# Redesigning a Minibinder for CsgE

The target is the bacterial curli production assembly/transport component CsgE.

Target sequence: MRRLLVLALLLLFARPAGVDARRSETEPYRYEQVWGSVIRLLRADYGFPVRDRDRDVGYVLFDYVDRGRSHPGNVQLVRVREGRQEKVRVTLNIPAMPSYIEGMVLERLSRKLRAEFGEPLPPPPEEAPVEEPEEDEDEGEGAADDES

Starting binder: MDLFDVLYQESRELRRAYREIKREARRAGVSEEVLELMRQIVAEMLEIFNAYYERYLRLGDNPENRARLSRDLREVRATFARRARAIVARR

Modelled complex:
């Protein structure tokens, strides 16, 4: 219908000049994995204050701290579907810093995801049924009588 | 007081508007696919917020540019709210 076309057209013309889409990386992990790793990367690994976070929108506001000076930054997470695999596009913006700083942080995120979650699983073959990751559904998990 | 404070406050206002409309949409029975589309649009509008902030930062952090940034970001939010509510009203 015409409403989707109008929305796309307005978004294209509303985009300000100078925005560089190359500040993003697509991570082949689940949304919750990427979200958690971003928060830990900023707060624990870098020690950067996180001013605000909105998991539903995938938006994080933080302070990039360098030699006692604070520079505002943000991270955005958007779910992206490639074939049958869900991925997460991560966009990092620290406008007062050179773009290679943004790239270094994104590279460190990628390494952190690999360290925390291992290699991502390949997508299921198309000729095979999709198998959901399932726990052994033994609700009677009889661990209660396993005395060691 | 500075350009970043304007960015921060307006991003909170955009996300507040989004949460209100999402709540209305869920009561109206809007599909999860449409709700995910709204979420993606909000994320893209936050990228537009940052692009406006970078533009005004290059021009200079002064009261006139803070007011202009605030006005521009409020217009983006008003556009989002109008379109998002139209989607909810059609479903």

Every effect described here rests on a computed assessment of a predicted interface, so neither structures nor outcomes are measured.

## 1. R19→Y and E54→L

The first variant combines R19→Y in binder helix 1 with E54→L in helix 2, and predicted binding is improved. R19 forms a salt bridge with target D54, whereas Y19 hydrogen-bonds to that aspartate and lies against both it and target D56. Binder position 54 touches target P95 before and after, and leucine plausibly suits the nonpolar ring better than a charged glutamate. Either replacement could supply the gain, and both enter the working design.

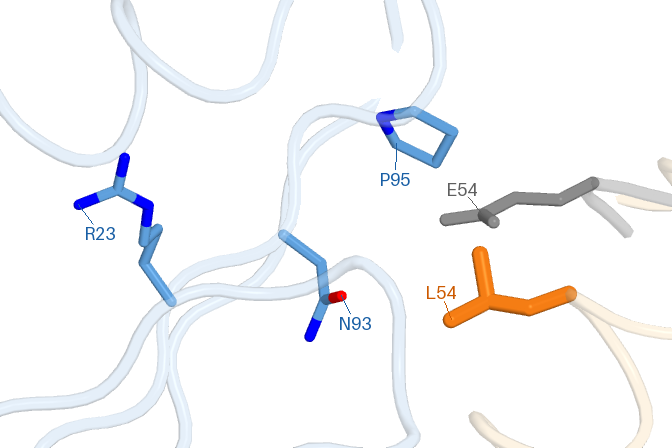
E54→L near target R23, N93 and P95, with the old side chain in gray, the new one in orange and target residues in blue. Dashes in these pictures mark polar contacts in a single prediction; the text follows the consensus of the predictions, so the two can differ.

## 2. R15→M and Y53→E

Pairing R15→M in helix 1 with Y53→E in helix 2 greatly reduces predicted binding. Methionine still touches target D54 and V57 but cannot reproduce the arginine's salt bridges to target D52 and D54. Position 53 only grazes the target in either form, and the binder shifts. Lost charge pairing is a likely contributor, although it is not isolated. Neither replacement is kept.

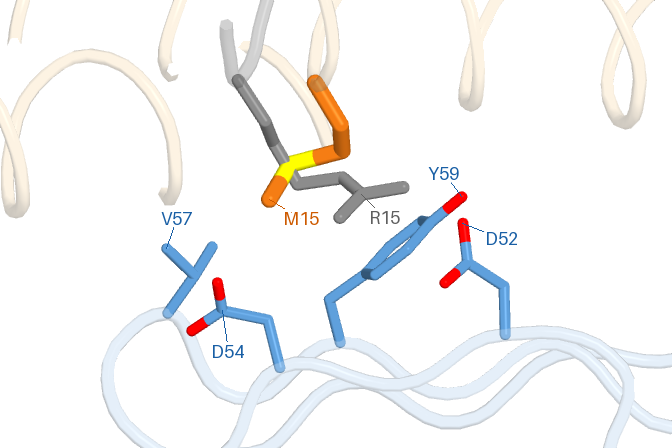
R15→M beside target D52, D54, V57 and Y59.

## 3. F4→L and L46→K

Predicted binding is sharply reduced by F4→L in helix 1 together with L46→K in helix 2. In the working design, F4 rests against target R51, L61 and P72, and L46 against target V57 and Y59. The variant cannot be placed reliably, so its contacts are unknown. Removing an aromatic ring or putting a charge on a nonpolar patch could each be costly. F4 and L46 stay.

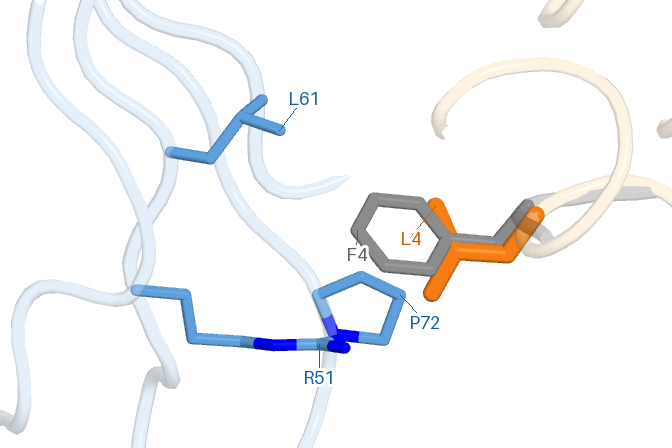
F4→L near target R51, L61 and P72, with the variant superimposed on the earlier pose.

## 4. E47→T

On its own, E47→T in helix 2 reduces predicted binding. The glutamate forms a salt bridge with target R15 and contacts target Q76. Threonine hydrogen-bonds to Q76, but the bridge disappears and the binder shifts, losing contacts from Y8 to target L61 and from S11 to target Y59. Glutamate's charge and reach appear useful, and it is retained.

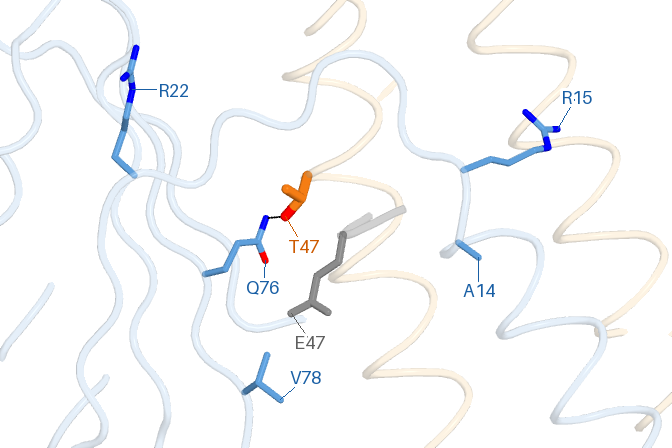
E47→T among target R15, R22, Q76 and V78.

## 5. L46→Y, L54→M and R82→E

With L46→Y and L54→M in helix 2 and R82→E in helix 3, predicted binding is greatly reduced. Y46 keeps the leucine's contacts with target V57 and Y59 but meets target Q76 without the former backbone hydrogen bond. M54 touches target A21 as well as P95, and position 82 makes no lasting target contact. These modest changes do not explain so large a loss. The variant is discarded.

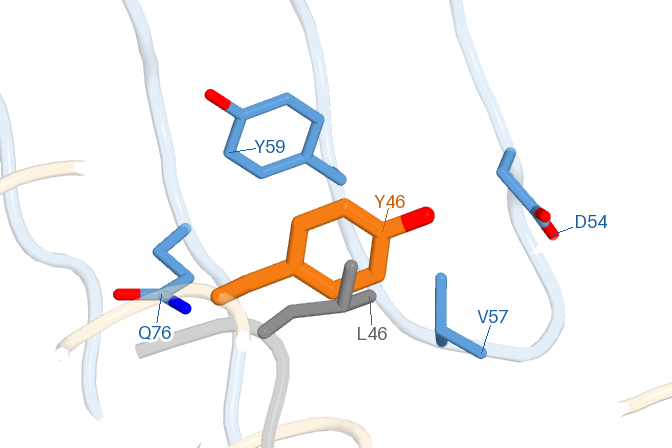
L46→Y beside target D54, V57, Y59 and Q76.

## 6. K22→Y

The helix 1 replacement K22→Y leaves predicted binding reduced. Lysine forms a salt bridge with target D56, while tyrosine finds no stable partner, and the hydrogen bond from binder Y18 to D56 also goes. This acidic target loop seems to favor a positive charge nearby, so K22 remains.

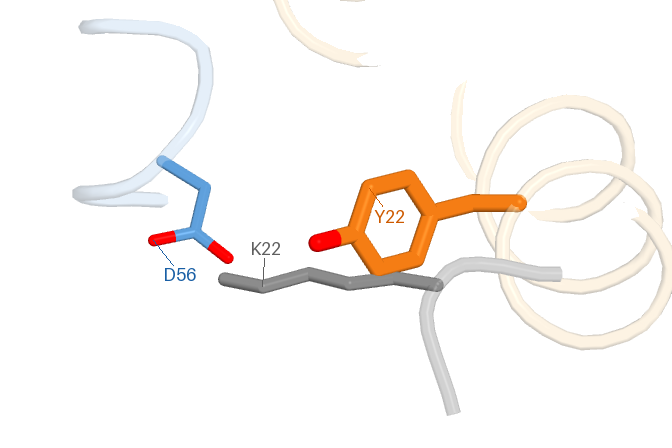
K22→Y near target D56.

## 7. Y8→G

Predicted binding is greatly improved by Y8→G in helix 1. The tyrosine lies against target D52 and L61, whereas glycine only brushes L61. No new contact accounts for the gain. The bulky ring may have crowded the interface, which would mean that a side chain can touch the target and still be a liability. G8 joins the working design.

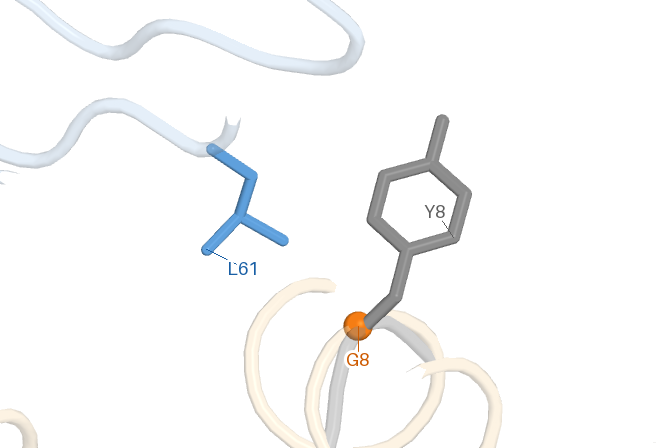
Y8→G near target L61, with the previous binder superimposed on the new pose.

## 8. L54→Q

When L54→Q is made in helix 2, predicted binding is reduced. Both side chains touch target P95. Elsewhere, binder N50 gains a contact with target N93, while E47 loses its salt bridge to target R15. Together with the first variant, this suggests that leucine suits the proline better than a polar side chain does. L54 is kept.

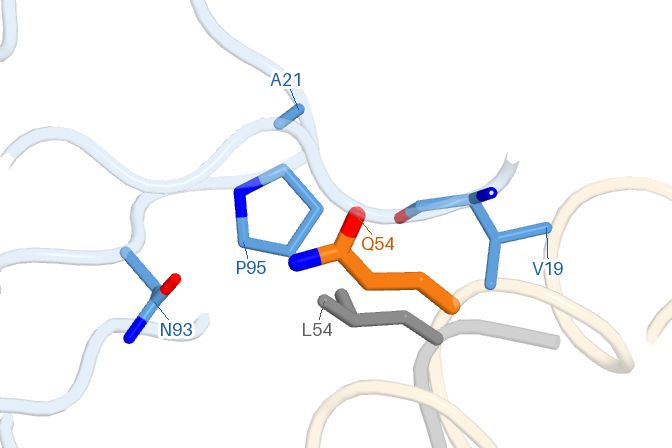
L54→Q among target V19, A21, N93 and P95.

## 9. R26→G, E36→D and E47→Q

Combining R26→G in helix 1 with E36→D and E47→Q in helix 2 reduces predicted binding. Positions 26 and 36 have no persistent target contacts before or after. E47 now pairs with both target R15 and R89, and glutamine trades these salt bridges for a hydrogen bond to target R22. The lost charge is a plausible cause, though glycine might also loosen helix 1. None of the three is adopted.

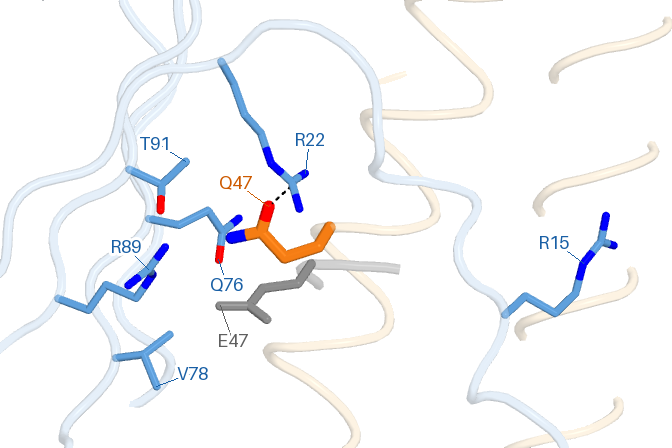
E47→Q with target R15, R22, Q76 and R89.

## 10. N50→H

The single replacement N50→H in helix 2 strongly reduces predicted binding. Histidine still hydrogen-bonds to target N74 and adds packing against it. However, binder E47 loses its bridge to target R89, and L46 its backbone hydrogen bond with target Q76. The larger ring probably disturbs how the helix sits on the target strands, and N50 stays.

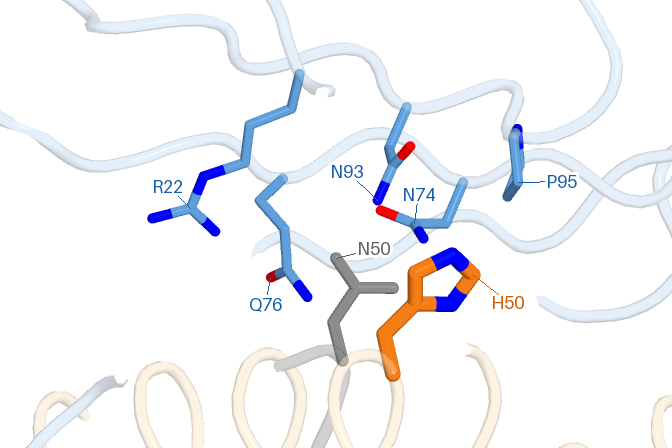
N50→H near target N74, Q76 and N93.

## 11. E47→N and L57→V

A variant carrying E47→N and L57→V, both in helix 2, shows greatly reduced predicted binding. Asparagine hydrogen-bonds to target R22 in place of the salt bridges to target R15 and R89, and valine loses the leucine's contact with target P95. The effects are not separated, but the result again fits a preference for negative charge at position 47. The pair is dropped.

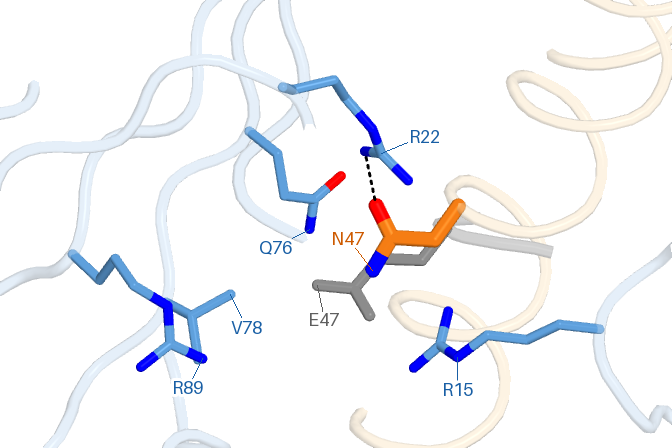
E47→N with target R15, R22, Q76 and R89.

## 12. E47→W

Predicted binding is greatly reduced with E47→W. Tryptophan leans on target R22 and gives up both salt bridges, while neighboring L46 loses its contacts with target V57 and Q76. A large aromatic surface apparently cannot substitute for the carboxylate, so the working design keeps E47.

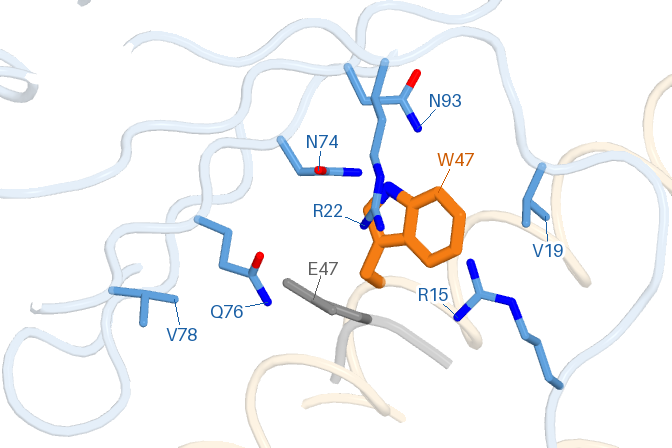
E47→W among target R15, R22, N74 and Q76.

## 13. F4→Y, R26→V and I48→Q

Together, F4→Y and R26→V in helix 1 and I48→Q in helix 2 leave predicted binding essentially unchanged. Y4 preserves the ring's contacts with target R51, L61 and P72 and adds hydrogen bonds to the backbone of target F62 and G73. The other two positions make little or no contact. Tyrosine seems tolerated, but the variant brings no net gain and is not carried forward.

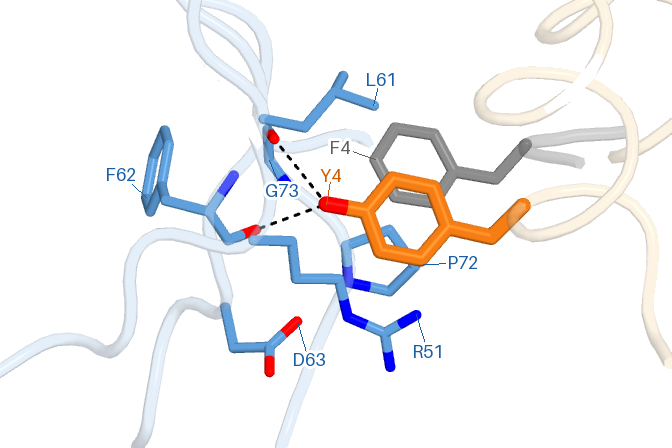
F4→Y beside target R51, L61, F62, P72 and G73.

## 14. D2→S, V42→A and L57→V

With D2→S in the N-terminal loop and V42→A and L57→V in helix 2, predicted binding is improved. Position 2 has no lasting target contact, and the smaller side chains at 42 and 57 now only skim their respective partners, target V57 and P95. Meanwhile, binder S11 gains a hydrogen bond to target Y59, and L54 reaches target N93. Trimming may let the helices settle better, although no single replacement can be credited. All three enter the working design.

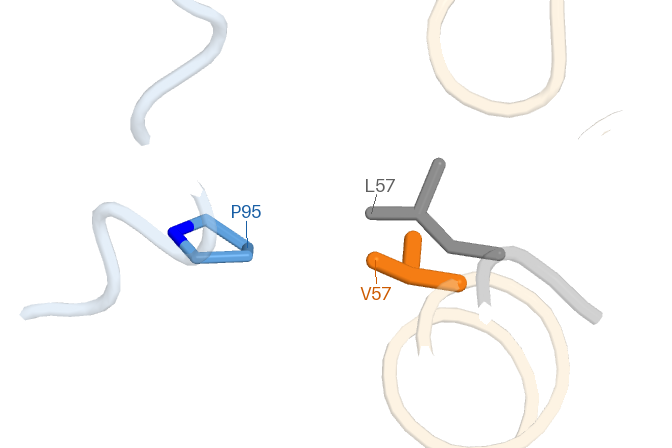
L57→V near target P95.

## 15. F4→L, R12→N and R39→Y

The combination of F4→L and R12→N in helix 1 with R39→Y in helix 2 sharply reduces predicted binding. Of the phenylalanine's partners, L4 keeps only target P72, and N12 loses the salt bridge to target D52. Y39 removes a positive charge close to target R79 and hydrogen-bonds to its backbone, and the binder shifts. New contacts around R79 apparently fail to offset the losses in helix 1. The variant is set aside.

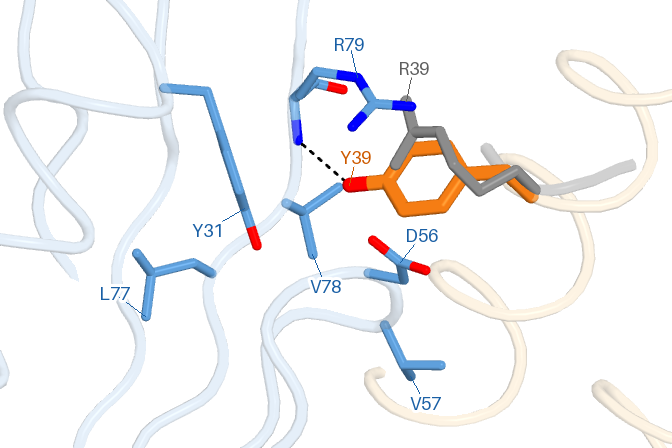
R39→Y near target D56, V57, V78 and R79.

## 16. R12→K, A28→L and F49→M

Predicted binding is about the same after R12→K and A28→L in helix 1 and F49→M in helix 2. Lysine does not maintain the arginine's salt bridge to target D52, and positions 28 and 49 have no regular target partner in either form. The working design stays as it is.

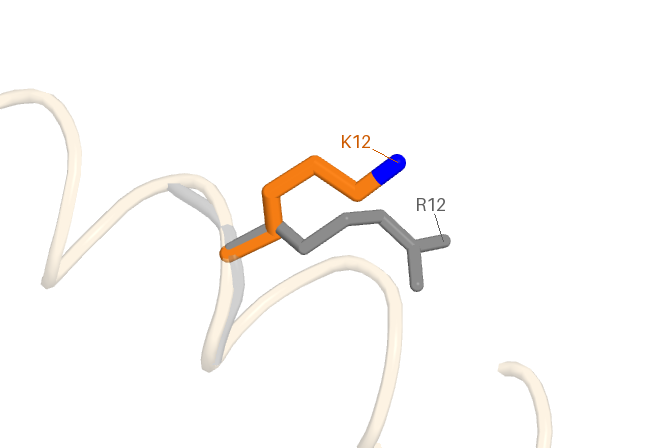
R12→K, with the previous binder superimposed on the new pose and no target residue close enough to draw.

## 17. R12→K

Made alone, R12→K leaves predicted binding effectively unchanged. The salt bridge to target D52 gives way to a glancing contact, which suggests that this bridge is dispensable, perhaps because binder R15 already pairs with the same aspartate. R12 is retained.

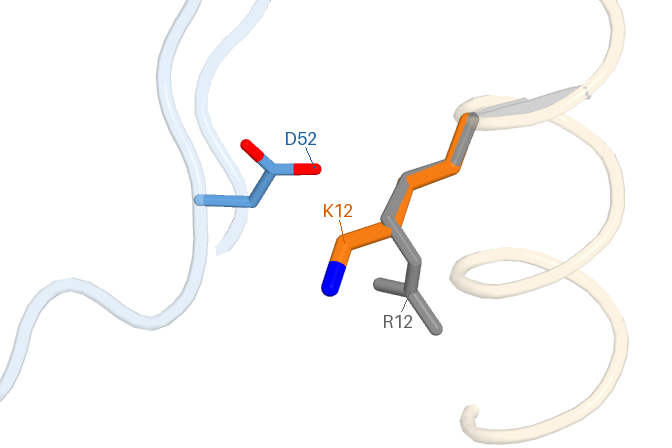
R12→K near target D52, with the previous binder superimposed on the new pose.

## What CsgE wants from a binder

The best design is variant 14, which carries D2→S, Y8→G, R19→Y, V42→A, E54→L and L57→V. Its predicted binding is greatly improved over the start, and its interface is modelled with confidence.

Final binder: MSLFDVLGQESRELRRAYYEIKREARRAGVSEEVLELMRQIAAEMLEIFNAYYLRYVRLGDNPENRARLSRDLREVRATFARRARAIVARR

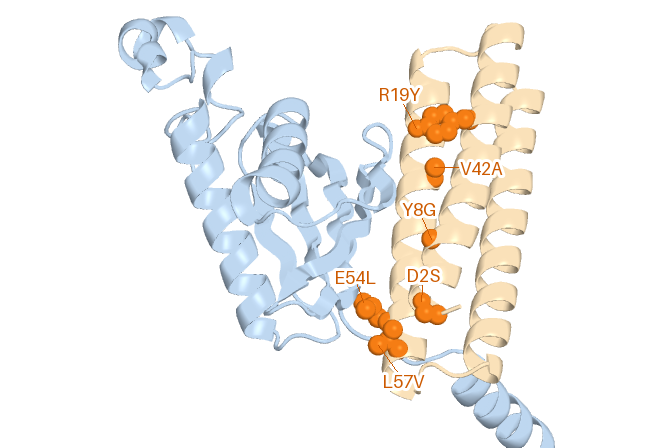
The final complex, with the target in pale blue, the binder in pale orange and side chains that differ from the start as orange spheres.

The predictions favor complementary charges on both contacting helices. In helix 1, R15 and K22 pair with the acidic stretch formed by target D52, D54 and D56, supported by hydrogen bonds from binder Y18 and Y19. In helix 2, position 47 favors glutamate, which pairs with target R89 in the final complex. Every variant that replaces it has reduced predicted binding.

Around these charges, the predictions favor an aromatic ring at binder position 4 against target R51, L61 and P72, leucine at 46 against target V57 and Y59, and leucine at 54 against target P95. A compact asparagine at 50 suits target N74. Glycine is strongly preferred to tyrosine at position 8, while smaller side chains at 42 and 57 are supported only as part of a combined change.

The replacements to avoid, according to the predictions, are those that remove the charge at binder position 22 or 47, or that put histidine at 50 or glutamine at 54. Losing the ring at 4, the arginine at 15 or the leucine at 46 also looks risky, although each is tested only alongside other replacements.